The starting design was a nanobody seated against a largely helical face of its target, a Lachnospiraceae protein containing the C-terminal domain of sporulation initiation factor Spo0A.

Target sequence: MHKYQSYERELKKILIHMGITPNYRGYDYIVLAIQLSFENPARLQYVTKELYPVIGKKYRTDWRAVEHSIRVTILRSWESDPTRFEKFLGMRNKEKPSAGKFLAALYAYLLIEFEEEAI

Starting nanobody: QVQLVESGGGLVQPGGRLRLSCAASGFTRRLLSTQWYRQSPGTERELVAAIYLFKSGPDYGDSVKGRFTISRDNAKTTVYLEMNSLKPEDTATYYCSAADVYNDYWGRGTQVTVSS

The predicted pose of the binder on its target:
Amino acid sequence: MHKYQSYERELKKILIHMGITPNYRGYDYIVLAIQLSFENPARLQYVTKELYPVIGKKYRTDWRAVEHSIRVTILRSWESDPTRFEKFLGMRNKEKPSAGKFLAALYAYLLIEFEEEAI
Amino acid sequence: QVQLVESGGGLVQPGGRLRLSCAASGFTRRLLSTQWYRQSPGTERELVAAIYLFKSGPDYGDSVKGRFTISRDNAKTTVYLEMNSLKPEDTATYYCSAADVYNDYWGRGTQVTVSS
């Protein structure tokens, strides 16, 4: 419970800062996608087989509809302020961000911020 | 208080070299990126070089590739721009910039003048 509240609050703040708000279905899908990635990071390597179908089952929809909603949500955010995505993903060439790349970067950022590694 | 302080600018002849430094302090969040920008009077500010947290290797503006190198020390408190084979076209105010997930930060700039 506390672990989810810790990173989940920051996750939601980041999404809202990027213009991704709770009134969009893609918001809910992104939040769940990150939660599932913390449970099993391998899901990020196999999003169409290991991530989107799990989300689709919960929301009683097809995995392609899940992927589409995430993509559209991310695209809207990117079009409104590409600079946010450039700095977050390291993009310079105005390429459209992929759903998988965005989710992986978001997961990696939250992992670094909320888990200490012994080095 | 977050601060970025540039140093190392100056006057140099064409073909010369300079090393710019950007000392960073007061940051409480992990930085997503650190960049060098430059601007000449009457022109738009342009990206010179950048390091990103989630991208391997730095990016460079096309006009400086092969001549400039961005680097960061192991303590991650100072970012450098090594400038070689300088041309009159490189004359500009050079700005250090950094970004965390919420904010952009800018230094005050340092002047580089390459006289022909």

Residues are numbered sequentially along each chain, without an antibody numbering scheme. The binder's Leu32 (CDR1), Phe54 (CDR2) and Val101 (CDR3) covered a hydrophobic patch made of target Ile14, Phe88, Ala108 and Tyr109. Binder Tyr102 lay along the target helix bearing Glu10 and His17, while binder Arg30 and Asp104 formed salt bridges to target Glu113 and Lys87, respectively.

Each step changed the incumbent, the best design up to that point. All structures and effects came from computation, and none was measured experimentally.

## Step 1: Positions 30 and 32

The binder's arginine 30 was changed to proline and leucine 32 to isoleucine. Besides its salt bridge, the arginine had touched target Ile112; the leucine had rested on target Phe88 and Tyr109. Predicted binding was improved, and this design became the incumbent.

The proline lay against target Tyr109, Ile112 and Glu113, and the isoleucine added target Lys87 to the leucine's contacts. Better packing may have outweighed the lost salt bridge, though neither change was tested alone.

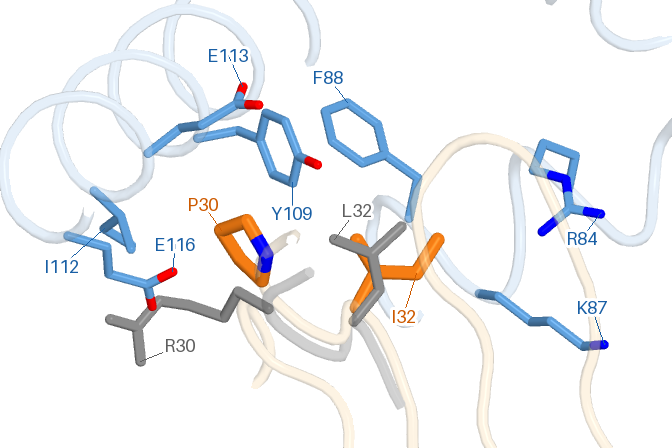
Arginine 30 to proline and leucine 32 to isoleucine, with old side chains gray, new ones orange, and target residues including Phe88 and Tyr109 blue. Here and below, any dashes link polar atoms that lie close in one sampled model; only those that persist from model to model count as bonds in the text.

## Step 2: Positions 52, 53 and 104

Tyrosine 52 went to phenylalanine, leucine 53 to aspartate and aspartate 104 to leucine. On the target, the tyrosine had touched Lys87 and Gly90, the leucine had touched Ile112, and the aspartate had paired with Arg84 and Lys87. Predicted binding was greatly reduced, and the incumbent stayed.

No reliable pose emerged. Placing a charge beside a hydrophobic residue and removing salt bridges were both plausible costs.

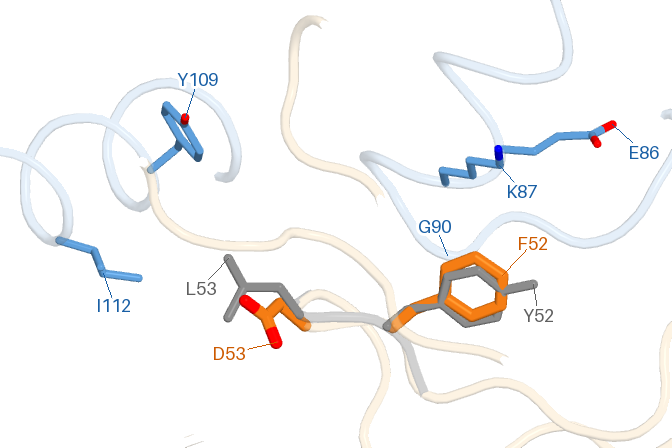
Tyrosine 52 to phenylalanine and leucine 53 to aspartate, overlaid on the earlier pose near target Lys87, Gly90 and Ile112.

## Step 3: Positions 30 and 33

Proline 30, which lay on target Tyr109, Ile112 and Glu113, was changed to phenylalanine, and serine 33, next to target Lys87, to tyrosine. The pair was predicted to destabilize the complex severely.

The binder could not be placed with confidence. Perhaps the rings did not fit where small residues had been.

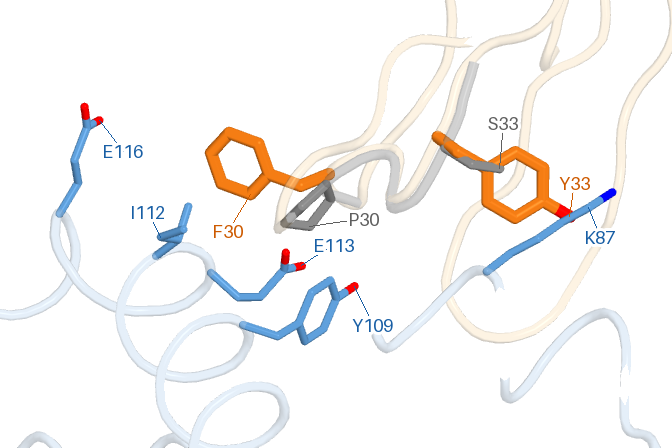
Proline 30 to phenylalanine and serine 33 to tyrosine, with target Lys87, Tyr109 and Ile112.

## Step 4: Positions 30 and 102

This step changed proline 30 to tyrosine and tyrosine 102 to glutamine. The proline had sat by target Tyr109, Ile112 and Glu113. Binder Tyr102 had covered target Lys13, Ile14 and His17, with a hydrogen bond to Glu10 and a backbone hydrogen bond to His17. A large reduction in predicted binding followed.

The new tyrosine kept the proline's partners and hydrogen-bonded to target Glu116, but the glutamine reached only target His17. The loss along that helix probably outweighed any gain.

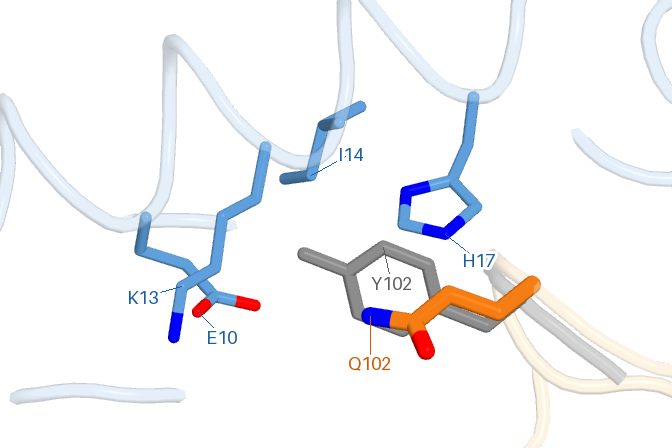
Tyrosine 102 to glutamine beside target Glu10, Lys13, Ile14 and His17.

## Step 5: Positions 54 and 100

Phenylalanine 54 was changed to tryptophan and aspartate 100 to glutamine. The phenylalanine had nestled among target Phe88, Ala105, Ala108, Tyr109 and Ile112, and the aspartate had made a backbone hydrogen bond to target Arg84. Predicted binding was sharply reduced.

The tryptophan shifted toward target Leu89 and Lys101, and the glutamine found no lasting partner. Binder Ile32, Ser33 and Tyr52 also came off target Lys87. An oversized ring may have displaced its neighbours, although the glutamine could have contributed.

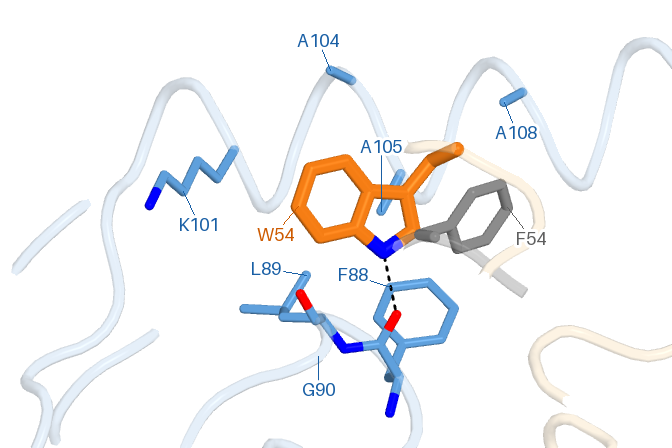
Phenylalanine 54 to tryptophan among target Phe88, Leu89, Lys101 and Ala105.

## Step 6: Positions 102 and 104

Tyrosine 102, spanning target Glu10 to His17, went to aspartate, and aspartate 104, paired with target Arg84 and Lys87, to asparagine. These changes were predicted to destabilize the complex greatly.

The pose was too uncertain to interpret. Chemically, the variant had given up a ring and its ion pairs at position 104, and may have brought a repelling charge near target Glu10.

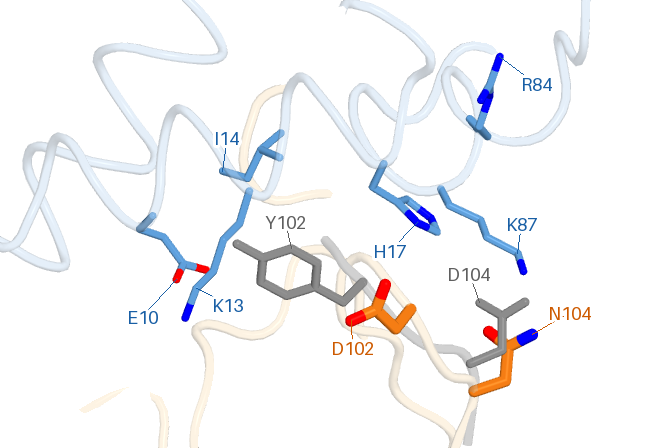
Tyrosine 102 to aspartate and aspartate 104 to asparagine, with target Glu10, His17, Arg84 and Lys87.

## Step 7: Position 102

The only change was tyrosine 102 to tryptophan, replacing the ring that hydrogen-bonded to target Glu10. Predicted binding was essentially unchanged, so the incumbent stayed.

Tryptophan lost that bond but still covered target Lys13, Ile14 and His17, while binder Arg29 gained salt bridges to target Glu10 and Glu113. This suggested that an aromatic face mattered more than the hydroxyl.

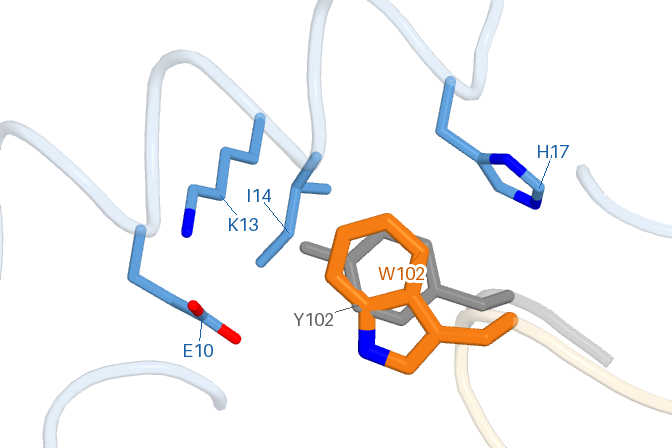
Tyrosine 102 to tryptophan beside target Glu10, Lys13, Ile14 and His17.

## Step 8: Position 32

Isoleucine 32, in contact with target Lys87, Phe88 and Tyr109, was changed to glutamate. Predicted binding was much reduced.

The binder adopted a different pose, with the glutamate pairing with target Arg25 and Arg76 and touching Val72. The original hydrophobic patch probably could not accommodate a charge, and the new salt bridges did not signal a better complex.

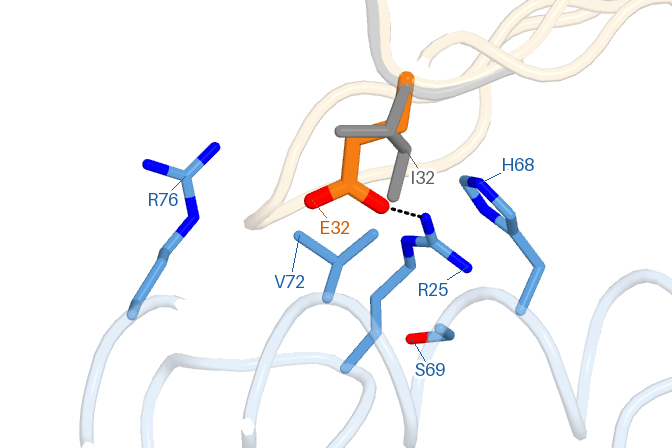
Isoleucine 32 to glutamate, with the old binder overlaid on the new pose near target Arg25, Val72 and Arg76.

## Step 9: Position 54

Phenylalanine 54, on the patch around target Phe88 and Tyr109, went to aspartate. This was predicted to destabilize the complex strongly.

No dependable pose was found. Burying a carboxylate strips it of water, and this nonpolar surface likely offered nothing in return.

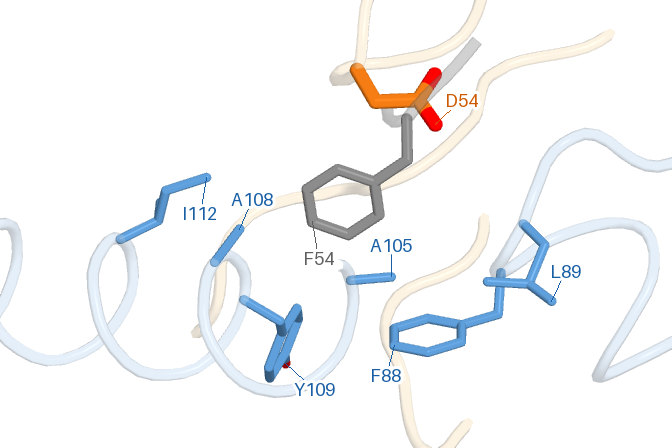
Phenylalanine 54 to aspartate, overlaid on the earlier pose near target Phe88, Ala108 and Tyr109.

## Step 10: Position 54 again

At the same target patch, phenylalanine 54 was changed to leucine. The change was predicted to stabilize the complex and was carried forward.

Leucine retained target Phe88, Ala105, Ala108 and Tyr109 but no longer reached Ile112. The contacts alone did not explain the gain; a smaller hydrophobic side chain may have fitted more comfortably.

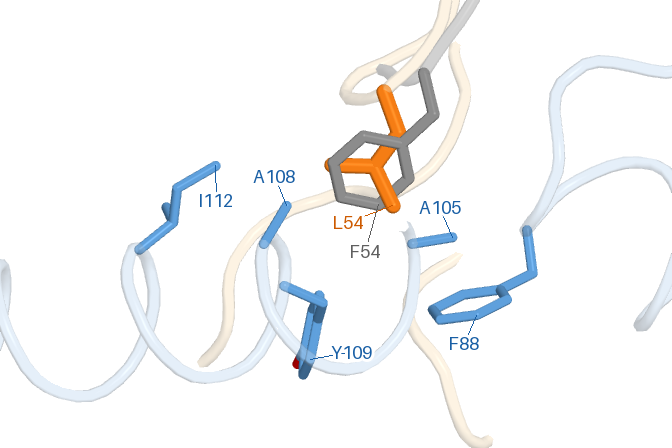
Phenylalanine 54 to leucine among target Phe88, Ala105, Ala108, Tyr109 and Ile112.

## Step 11: Positions 101 and 104

Valine 101 went to aspartate and aspartate 104 to tryptophan. The valine had touched target Ile14, Phe88 and Tyr109, and the aspartate had bridged to target Arg84 and Lys87. Predicted binding was heavily reduced.

The binder's placement became uncertain. Either a charge on the hydrophobic patch or a bulky ring replacing salt bridges could have been responsible.

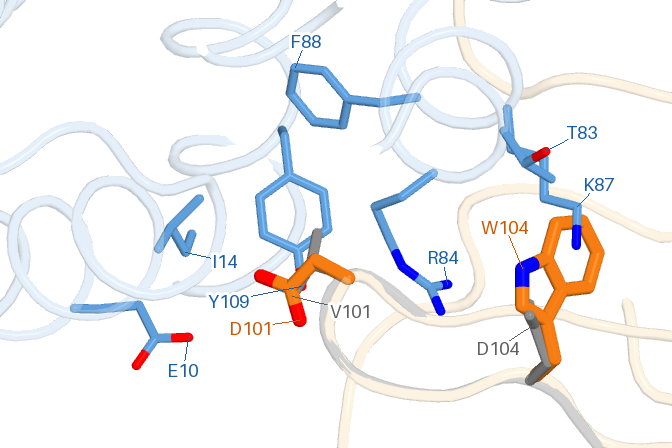
Valine 101 to aspartate and aspartate 104 to tryptophan, overlaid on the earlier pose near target Ile14, Arg84, Lys87 and Phe88.

## Step 12: Positions 52 and 59

Tyrosine 52, against target Lys87 and Gly90, was changed to isoleucine, and aspartate 59, against target Arg92, to serine. Together they reduced predicted binding.

Isoleucine kept the tyrosine's partners, whereas serine only grazed target Arg92. The cost may have come from losing the ring, the acid beside the arginine, or both.

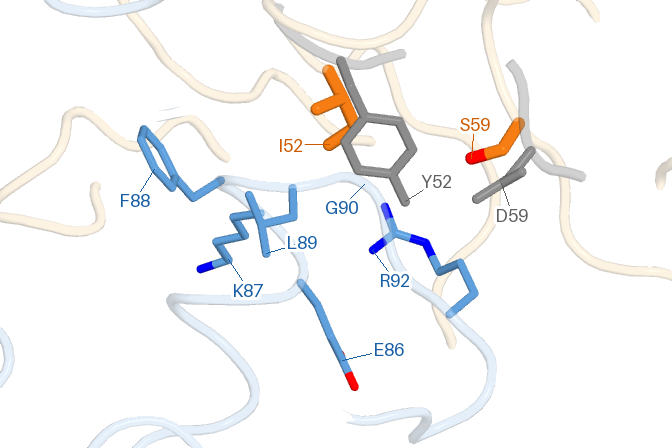
Tyrosine 52 to isoleucine and aspartate 59 to serine, with target Lys87, Gly90 and Arg92.

## Step 13: Positions 54 and 102

Leucine 54 went to glutamine and tyrosine 102 to threonine. The former had occupied the patch around target Phe88 and Tyr109, and the latter had spanned target Glu10 to His17. The complex was predicted to be greatly destabilized.

Glutamine hydrogen-bonded to the backbone of target Ala105 but left Ala108 and Tyr109. Threonine touched target His17 and made a backbone hydrogen bond to Arg84. The new polar bonds apparently did not repay the lost packing.

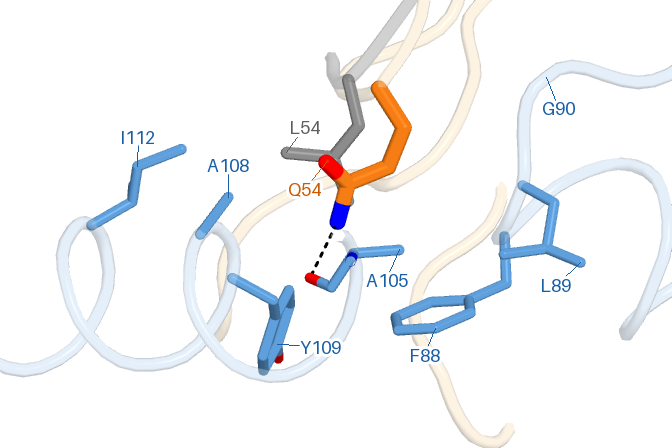
Leucine 54 to glutamine among target Phe88, Leu89, Ala105 and Tyr109.

## Step 14: Position 52

Tyrosine 52, which lay over target Lys87 and Gly90, was changed to valine. Predicted binding was reduced.

Valine reached only target Gly90. Together with step 12, this suggested that a flat ring suited the spot better than a branched aliphatic group, perhaps because glycine leaves the backbone exposed.

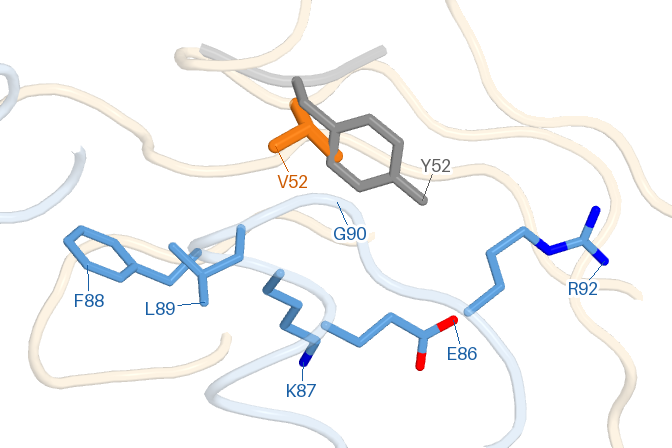
Tyrosine 52 to valine near target Lys87 and Gly90.

## Step 15: Positions 32, 33 and 104

Isoleucine 32 went to leucine, serine 33 to histidine and aspartate 104 to glutamate. All had contacted target Lys87; the isoleucine also met target Phe88 and Tyr109, and the aspartate target Arg84. The combination was predicted to destabilize the complex.

Leucine and histidine kept their predecessors' partners, but glutamate made no salt bridge. Backbone hydrogen bonds from binder Asp100 and Tyr102 also disappeared. Side-chain length may have mattered at position 104, though its effect was not isolated.

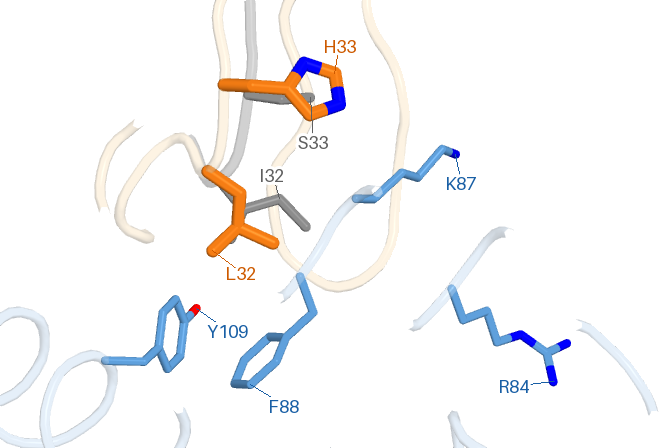
Isoleucine 32 to leucine and serine 33 to histidine, with target Lys87, Phe88 and Tyr109.

## Step 16: Positions 33, 102 and 104

Serine 33 was changed to arginine, tyrosine 102 to phenylalanine and aspartate 104 to glycine. Their target partners had been, respectively, Lys87, the helix bearing Glu10 and His17, and Arg84 with Lys87. Predicted binding was greatly reduced.

There was no trustworthy pose to inspect. Adding a positive charge while removing a negative one near target Lys87 may have caused repulsion.

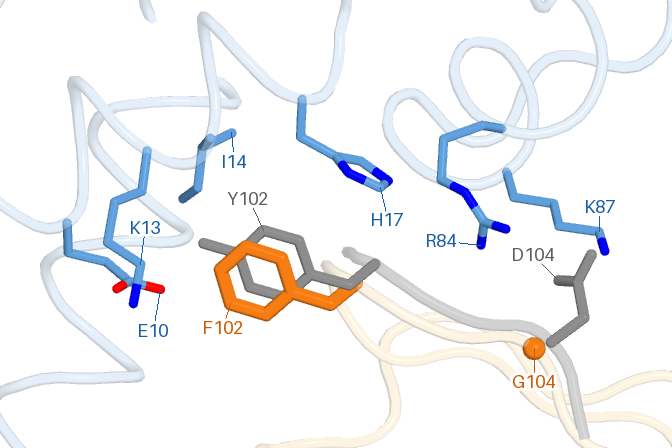
Tyrosine 102 to phenylalanine and aspartate 104 to glycine, overlaid on the earlier pose near target Ile14, His17, Arg84 and Lys87.

## Step 17: Positions 31, 33 and 102

Leucine 31 went to isoleucine, serine 33 to valine and tyrosine 102 to phenylalanine. The leucine had lacked a consistent target contact, the serine had touched target Lys87, and the tyrosine had spanned target Glu10 to His17. Predicted binding was improved, and all three changes entered the incumbent.

Isoleucine likewise had no lasting contact, and valine stayed on target Lys87. Phenylalanine covered target Lys13, Ile14 and His17 without the tyrosine's hydrogen bonds, and binder Arg29 gained a salt bridge to target Glu113. No single change could be credited, but phenylalanine alone now seemed an unlikely cause of step 16's result.

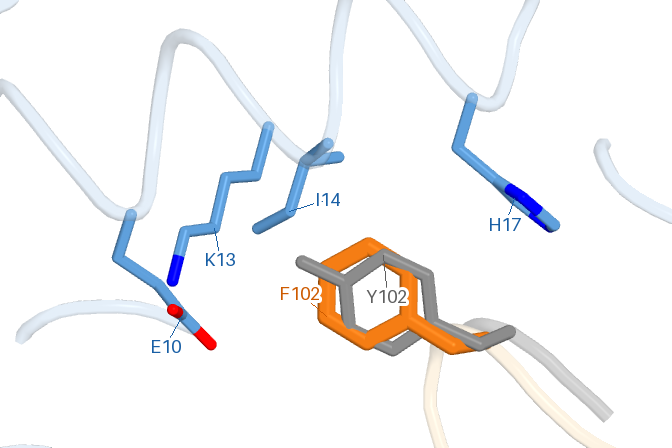
Tyrosine 102 to phenylalanine beside target Glu10, Lys13, Ile14 and His17.

## Step 18: Positions 29, 52 and 102

Arginine 29 was changed to lysine, tyrosine 52 to histidine and phenylalanine 102 to tyrosine. On the target, the arginine had paired with Glu10 and Glu113, the tyrosine had touched Gly90, and the phenylalanine had covered Lys13, Ile14 and His17. Predicted binding was about the same, and the incumbent was retained.

Lysine preserved the salt bridges, histidine hydrogen-bonded to the target backbone at Lys87, Phe88 and Gly90, and the restored tyrosine bonded to target Glu10. Losses elsewhere, including binder Asp59's salt bridge to target Arg92, may have offset these gains.

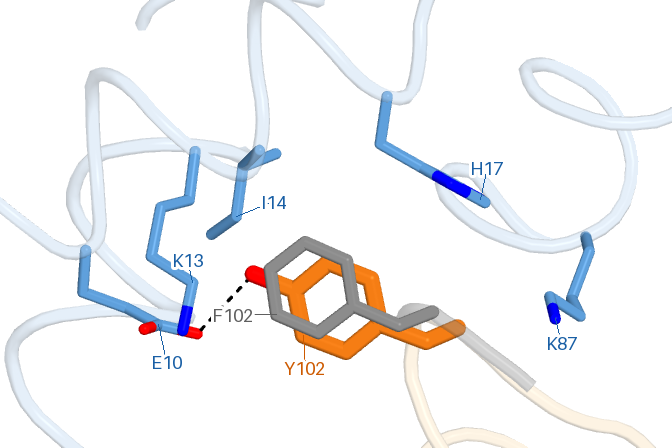
Phenylalanine 102 to tyrosine with target Glu10, His17 and Lys87.

## What this target wants from a binder

The best design came from step 17, with a confidently modelled interface and predicted binding greatly improved over the start. It carried Pro30, Ile31, Ile32, Val33, Leu54 and Phe102.

Final nanobody: QVQLVESGGGLVQPGGRLRLSCAASGFTRPIIVTQWYRQSPGTERELVAAIYLLKSGPDYGDSVKGRFTISRDNAKTTVYLEMNSLKPEDTATYYCSAADVFNDYWGRGTQVTVSS

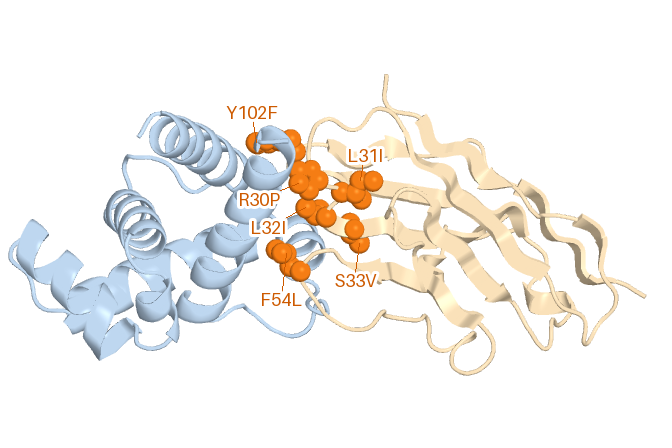
The whole final complex, with the target pale blue, the binder pale orange and side chains that differ from the start as orange spheres.

The predictions favored medium-sized hydrophobic side chains at binder positions 32, 54 and 101, gathered around target Phe88 and Tyr109. The evidence was clearest at 54, where leucine outperformed phenylalanine and aspartate fared far worse. At binder position 102 they favored an aromatic ring over target Lys13, Ile14 and His17, with the hydroxyl optional. A ring also seemed preferred at 52, against target Gly90, and compact residues at 30 and 33, although those two were only changed alongside others.

Around this core, the favored design matched charges: binder Arg29 with target Glu10 and Glu113, binder Asp59 with target Arg92, and binder Asp104 with target Lys87. Every variant replacing Asp104 had reduced predicted binding, though each carried other changes too.

The predictions argued against charged or polar groups on the hydrophobic patch, bulkier side chains at binder positions 30, 33 and 54, and non-aromatic residues at 102. New hydrogen bonds or salt bridges did not rescue variants that gave up the central packing.